# Substitutions in a minibinder against UPF0102 protein CMM74_00840

Target, UPF0102 protein CMM74_00840 from Alphaproteobacteria: MALSVGKKEYRARYQAWQFGLIAEGLAALMLRLKGYRILARRFRTPSGEIDLAAGRDRTVAFLEVKARSNFTAAAAVTATQHRRIERAAELFLAQYPKFHGFDYHFDLVAVMPWRLPRHLPDAWRQDM

Starting binder, 64 residues: MTKKEEIFFQFQEELAQIGNNIDLDPENEGMSAEERVRKTAKDVLATAESFLEKLKKAEEKEKQ

Computed backbone of the complex, before any changes:
């Protein structure tokens, strides 16, 4: 009886953390400490979305933030997710021509409870 | 949820707020990358000091 109440509280907090501003904000904070400038948050289009766009030097990183209970689940990537962030990045660059000619990467930030976020640069450049 | 867990959750929320700021005019920002990192680190340090102070007060209260 009491165990079901505790599990419901943990699930509600995990769901809020997974979809809430805490995970995205912690990821953005880590990027700021690495010298990135946050250019956009939750850039959404009909064909895809970008959780964060961040700039450093002449590079734009397009990032997905995945909040999961463990690193293996958070680091998992799919070809569908890759295509969606790529399509959104094309529209972002068209909308902000000042970044034309910059280098760009598609990155992942893994956010797990009670651990520091992990930034995975170029998470999408392998065989997809 | 314990008092210490609540204090830690508040700490995470405050850290997330530091991260959530958007640089509204990246072309005109007068700070170098190093200056921005230092400013962000100072904000994190202040948040961590407040977190540690809250933990200390919670532990003192339990001893009374």
């Amino acid at each position: 009886m009491a165990l079901s109440v505790g599990k419901k509280e943990y699930r509600a907090r995990y769901q809020a953390w997974q979809f809430g501003l805490i995970a995205e904000g912690l990821a953005a904070l880590m990027l700021r400490l690495k010298g990135y400038r946050i250019l956009a948050r939750r850039f959404r289009t009909p064909s895809g979305e970008i959780d964060l766009a961040a700039g450093r030097d002449r590079t734009v990183a397009f990032l997905e933030v995945k909040a999961r209970s463990n690193f293996t689940a958070a680091a998992a990537v799919t070809a569908t997710q890759h295509r969606r962030i790529e399509r959104a990045a094309e529209l972002f660059l068209a909308q902000y021509p000042k970044f034309h000619g910059f280098d760009y990467h598609f990155d992942l930030v893994a956010v797990m409870p009670w651990r520091l976020p992990r930034h995975l640069p170029d998470a999408w450049r392998q065989d997809m | 949820m314990t008092k210490k867990e609540e204090i830690f959750f508040q700490f995470q929320e405050e850290l997330a707020q530091i991260g959530n700021n958007i640089d509204l005019d990246p072309e005109n920002e007068g700070m170098s990358a190093e200056e921005r990192v230092r400013k962000t680190a100072k904000d994190v340090l202040a948040t961590a000091e407040s977190f540690l102070e809250k933990l200390k007060k919670a532990e003192e209260k339990e001893k009374q």

The binder's first helix lay across target Ile22, Gly25, Leu26 and Leu29 and reached Trp114. The following loop ran beside the target strand from Arg37 to Arg41, and the second helix covered target Leu29 and Leu33. All structures and binding effects here were computed, not measured, and may be mistaken.

Each variant was made from the incumbent, the best design so far, and compared with it.

## The first helix and adjoining loop

G19L replaced binder Gly19, which grazed target Gly25, Ala28, Leu29 and Arg32. The variant looked like a far worse binder in the prediction. No reliable pose emerged, suggesting that the helices met too closely here to admit a leucine.

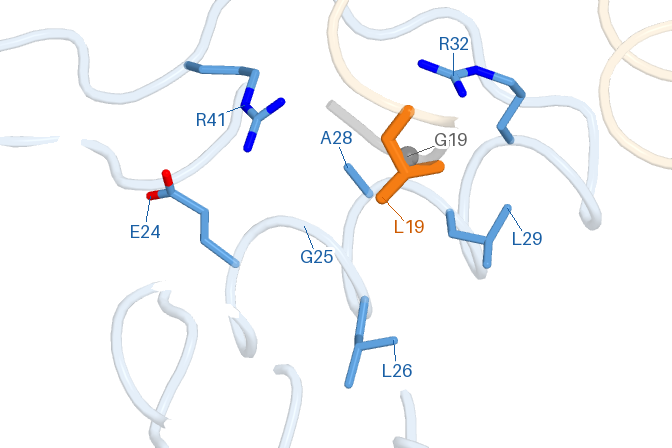
G19L near target Gly25, Ala28, Leu29 and Arg32, with the old side chain gray, the new one orange and target residues blue. Each close-up shows one of several predicted models, with close polar atoms joined by dashes; some don't hold up in repeat predictions, and the text doesn't count them.

L15A shortened binder Leu15, which rested on target Leu26 and Leu29. The takeaway was that predicted binding deteriorated. The placement became uncertain, probably because alanine could not cover these nonpolar side chains.

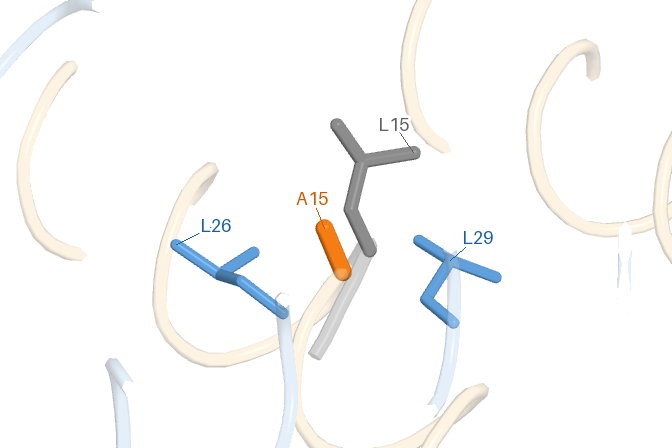
L15A beside target Leu26 and Leu29.

Q12F changed binder Gln12, which only brushed target Leu26. The computed outcome was a binder likely tighter than the incumbent. Phe12 packed against Leu26, plausibly burying greasy surface that the polar amide had left open. The substitution was kept.

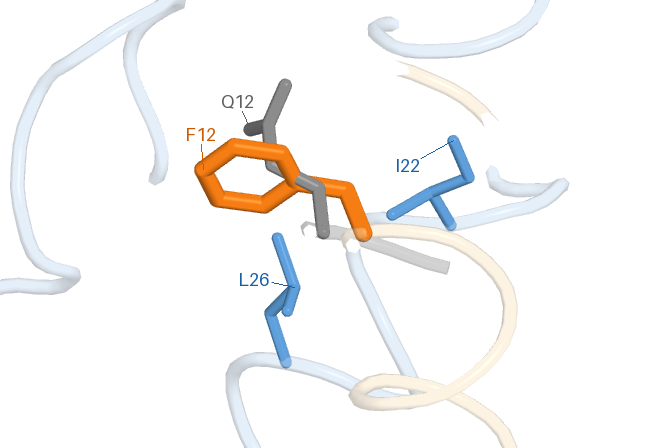
Q12F with target Ile22 and Leu26.

D23Y replaced binder Asp23, which formed a salt bridge with target Arg32, leaned on Arg37 and hydrogen-bonded backbone to backbone with Ile38. Once it was introduced, the modelled binder became much weaker. It had no dependable pose; the lost charge, the bulky ring or both may have unsettled the loop.

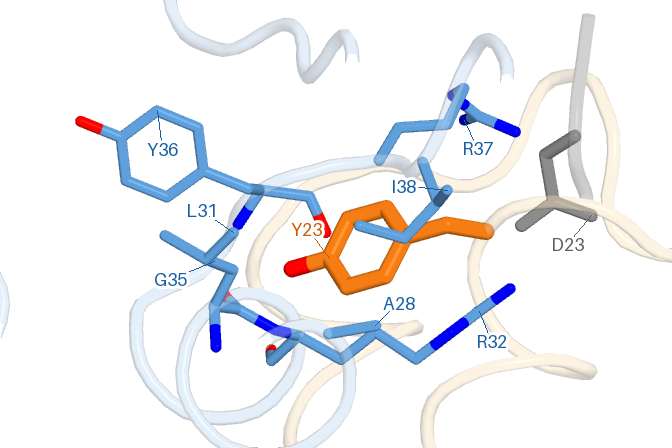
D23Y overlaid on the earlier design's pose, near target Arg32, Arg37 and Ile38.

E13K reversed the charge of binder Glu13, which lay against target Ile22. Introducing it raised predicted binding, and it was carried forward. Lys13 still touched Ile22, while binder Phe9 gained contact with target Phe19. That packing may have helped, but the contacts left the role of charge unexplained.

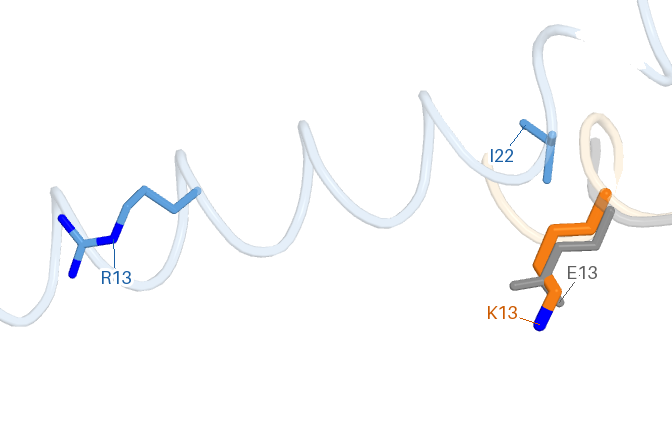
E13K with target Arg13 and Ile22.

L15E put an acid in place of binder Leu15, now resting on target Leu29. In its presence, computed binding appeared greatly diminished. No trustworthy pose was found, consistent with the cost of burying a charge against a hydrocarbon side chain.

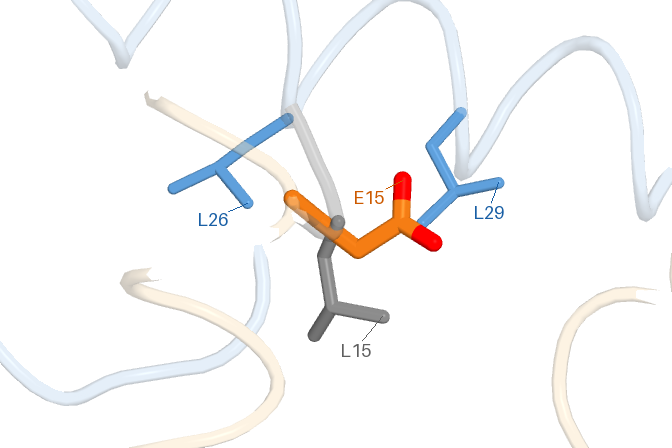
L15E overlaid on the earlier design's pose, beside target Leu26 and Leu29.

L15M offered target Leu29 a flexible, unbranched side chain instead of binder Leu15. This variant looked like a worse binder in the model. Met15 preserved the contact, but binder Phe9 lost target Phe19. Leucine's shape therefore seemed to matter as well as its hydrophobicity.

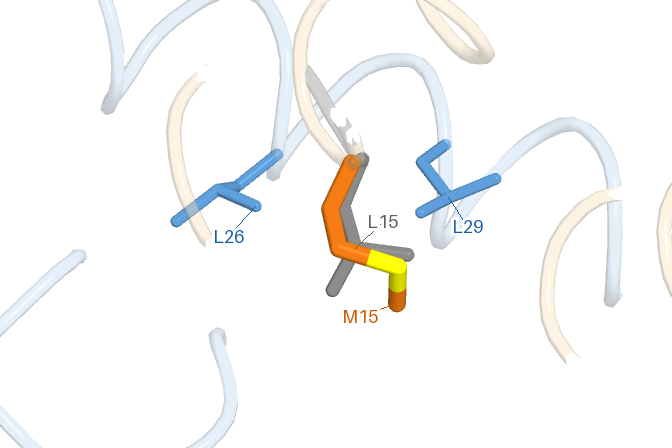
L15M next to target Leu26 and Leu29.

## Around the target's arginines

R36D reversed the charge of binder Arg36, which sat on the second helix against the similarly charged target Arg37. The prediction was that binding improved, and the variant became the incumbent. Asp36 took over the salt bridge to target Arg32 from binder Asp23. Binder Ile18 gained a backbone hydrogen bond to Arg32, and binder Ile22 settled against Arg32 and target Ile38, although binder Lys13 slipped off target Ile22. Exchanging repulsion for attraction probably drove the gain.

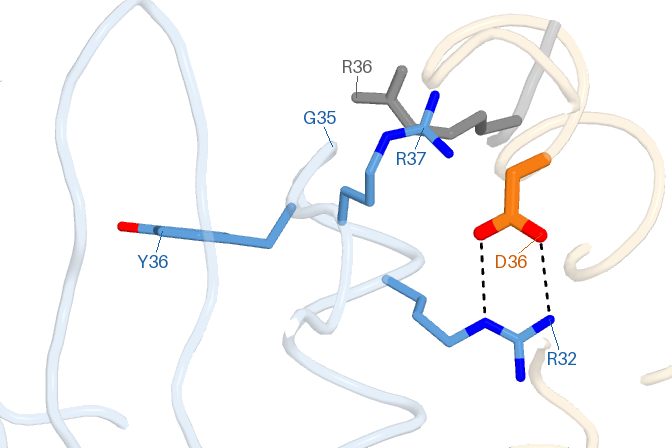
R36D with target Arg32 and Arg37.

N20L replaced binder Asn20, which touched and hydrogen-bonded to target Arg41. The result was a binder predicted to be tighter, and it was retained. Leu20 spread across target Glu24, Gly25 and Arg41, and binder Glu5 reached target Trp114. Broader packing apparently outweighed the hydrogen bond, since even charged residues offer nonpolar stems.

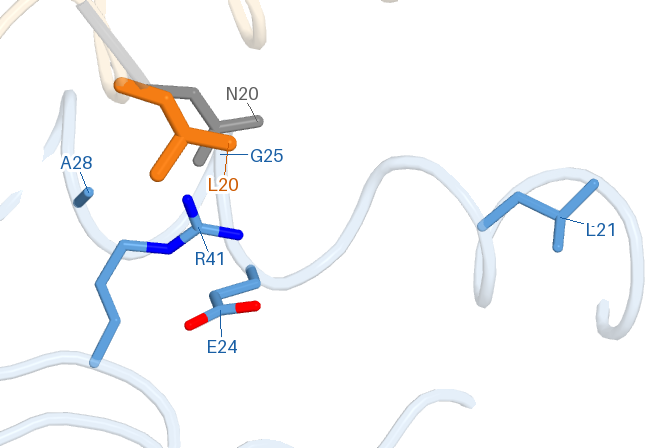
N20L among target Glu24, Gly25 and Arg41.

L24D altered binder Leu24, a loop residue lying on target Ile38, Ala40 and Arg41. With it in place, the modelled binder was neither tighter nor weaker, so the incumbent stayed. Asp24 touched Arg41 and hydrogen-bonded to its backbone, and binder Ile22 also reached Arg41. These gains may have offset the lost nonpolar packing.

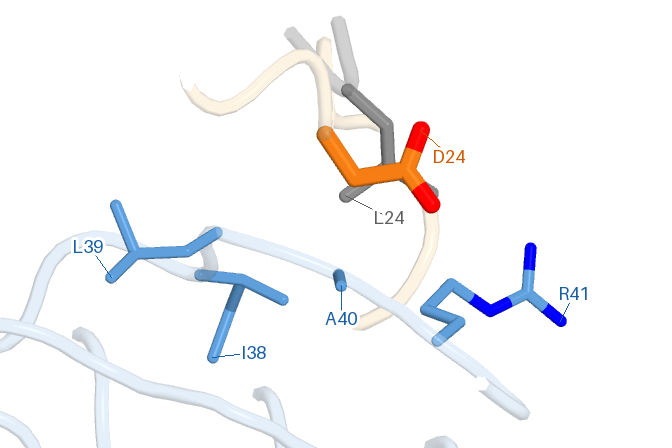
L24D along target Ile38, Leu39, Ala40 and Arg41.

G19F put a ring on binder Gly19, whose backbone now hydrogen-bonded to target Arg32. Introducing it sharply lowered predicted binding. The new phenylalanine touched target Leu29, but the pose shifted. Despite fresh contacts with target Leu21, Ala28 and Arg41, binder Met1, Glu5 and Phe8 all lost target Trp114. As with leucine, there seemed to be no room for bulk.

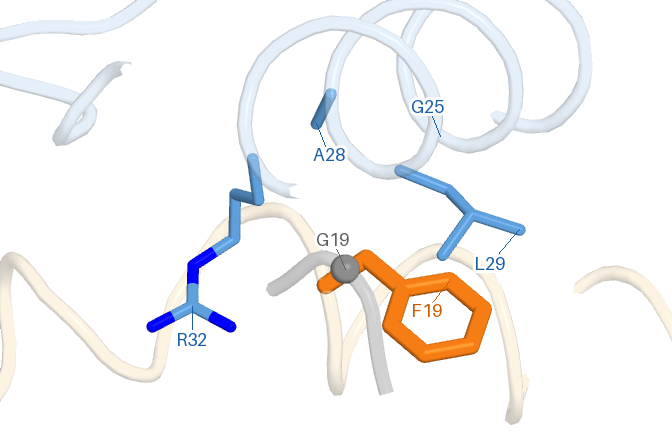
G19F facing target Gly25, Ala28, Leu29 and Arg32.

## Along the helices and the strand edge

K13V replaced binder Lys13, by then only skimming target Ile22. With valine present, computed binding appeared unaffected, and lysine was kept. Val13 packed on that isoleucine. The earlier gain here may thus have come from removing glutamate more than from adding a positive charge.

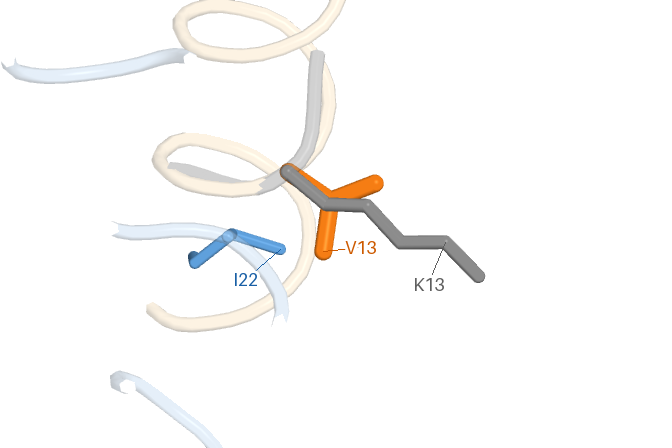
K13V beside target Ile22.

P26K changed binder Pro26, which had come to nestle against target Leu39, Phe92, Tyr96 and Phe99. The variant looked like a poorer binder in the prediction. Lys26 found no stable contact, binder Leu24 lost target Ala40, and binder Glu27 lost Tyr96. Proline's compact, rigid ring probably both suited the aromatic patch and held the loop in shape.

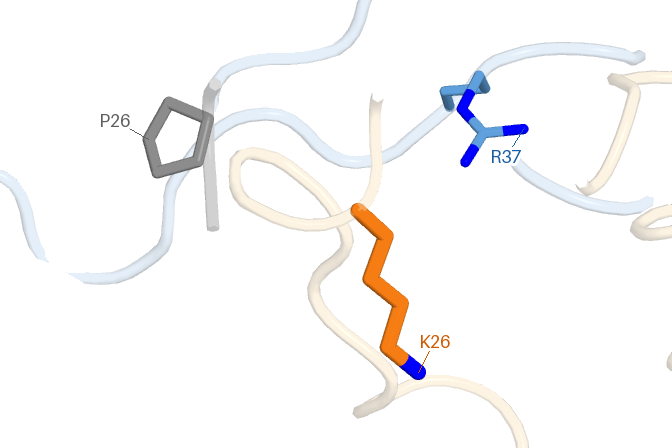
P26K near target Arg37, with the old binder overlaid on the new pose.

D36K reversed binder Asp36, the salt-bridge partner of target Arg32. The takeaway was that predicted binding deteriorated badly. Lys36 put a positive charge near Arg32, which paired with binder Asp23 again. Binder Ile18 lost its hydrogen bond to Arg32, and binder Ile22 and Leu24 left target Ile38. Together with R36D, this pointed to a preference for negative over positive charge.

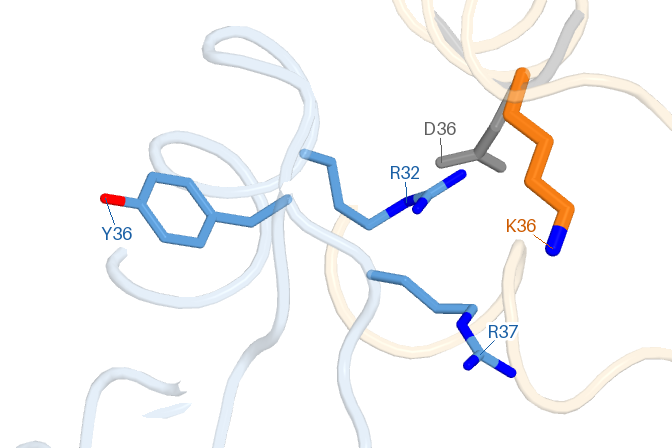
D36K with target Arg32, Tyr36 and Arg37.

F12Q restored glutamine at binder Phe12, whose ring now contacted target Phe19, Leu26, Trp114 and Arg115. The computed outcome was a binder likely looser than the incumbent. Gln12 made only glancing contacts, binder Met1 and Phe9 lost Trp114, and Phe9 also lost target Phe19. The ring apparently organized a nonpolar cluster around itself.

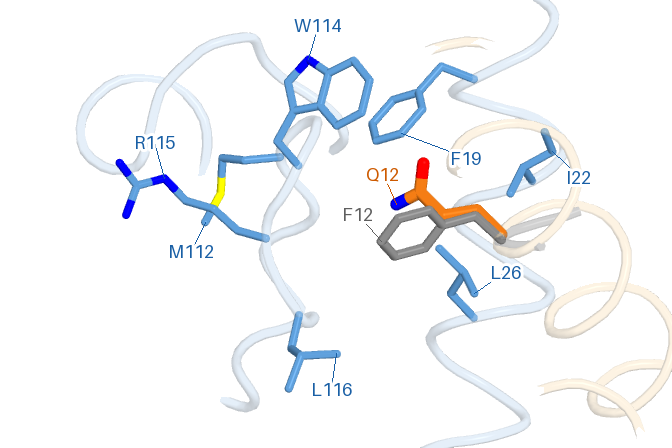
F12Q among target Phe19, Ile22, Leu26, Trp114 and Arg115.

I22V trimmed binder Ile22, which leaned on target Arg32 and Ile38. Once shortened, the binder was predicted to be no tighter and no weaker, and the change was not adopted. Val22 kept Arg32 but lost Ile38, suggesting that the latter contact contributed little.

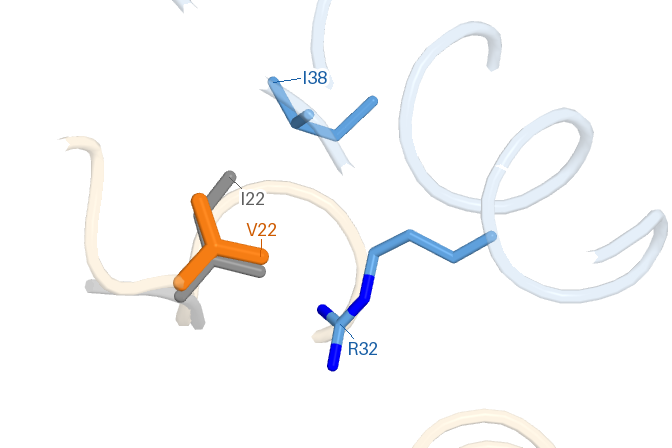
I22V with target Arg32 and Ile38.

L15Q placed a neutral amide where binder Leu15 met target Leu29. Introducing it greatly lowered predicted binding. The complex had no well-defined pose. Since glutamine fared much like glutamate, polarity seemed costly here even without a charge.

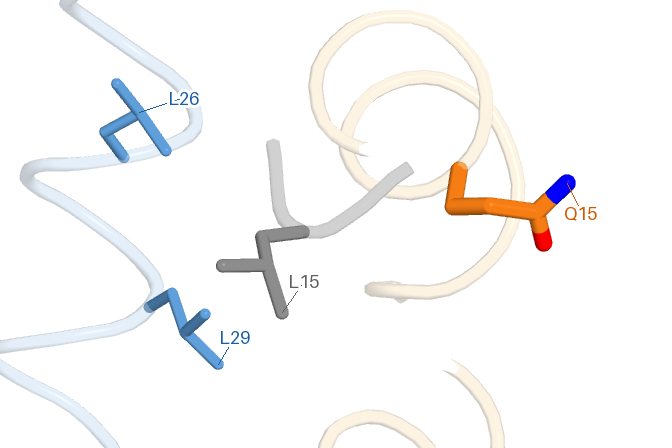
L15Q overlaid on the earlier design's pose, near target Leu26 and Leu29.

L24I moved the branch point of binder Leu24, which lay on target Ile38, Ala40 and Arg41. In its presence, modelled binding appeared essentially unchanged, and the incumbent stood. Ile24 touched target Ile38 and Leu39. Elsewhere, binder Lys39 approached the like-charged target Arg32, binder Met1 and Glu5 lost target Trp114, and binder Phe9 lost target Phe19. The contacts did not explain why these changes cost so little.

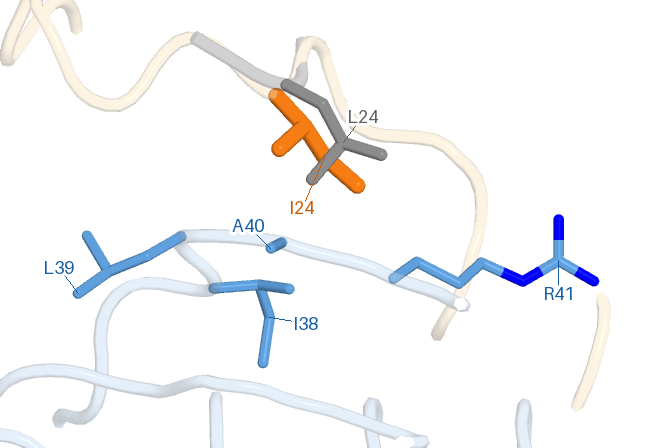
L24I along target Ile38, Leu39, Ala40 and Arg41.

## The whole interface

The best design combined Q12F, E13K, N20L and R36D. It was predicted to bind far better than the starting design, with a confidently modelled interface.

Final binder: MTKKEEIFFQFFKELAQIGLNIDLDPENEGMSAEEDVRKTAKDVLATAESFLEKLKKAEEKEKQ

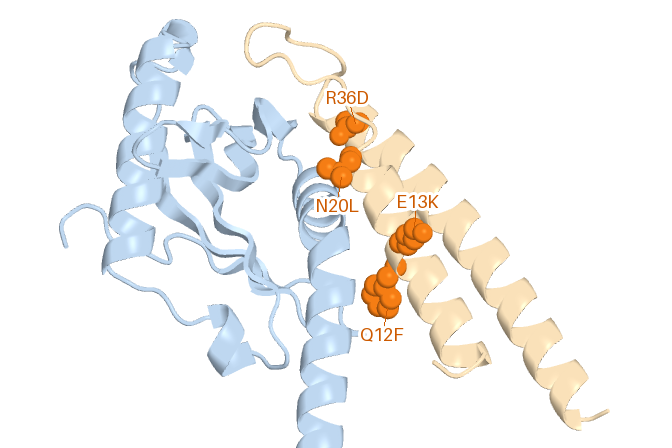
The final complex, with the target pale blue, the binder pale orange and side chains that differ from the start as orange spheres.

The predictions favored a close nonpolar fit along the binder's first helix. That meant phenylalanine at binder position 12 against target Phe19, Leu26 and Trp114, leucine at 15 on target Leu29, and leucine at 20 across target Glu24, Gly25 and Arg41. Glycine at 19 apparently let the helices approach closely. Beyond that helix, they favored proline at 26 against the target's aromatic patch and an acid at 36 to pair with target Arg32.

Binder Phe8 and Phe9 on target Trp114, Ala16 over Gly25, and Val37, Thr40 and Val44 on Leu33 and Leu29 also lined the interface, but were never varied. Binder positions 13, 22 and 24 tolerated some change, accepting valine at the first two and aspartate or isoleucine at the last.

The predictions disfavored bulk at binder position 19, every replacement tried at 15 (especially polar ones), glutamine at 12, glutamate at 13, tyrosine at 23, lysine at 26, and positive charge at 36 beside the target's arginines.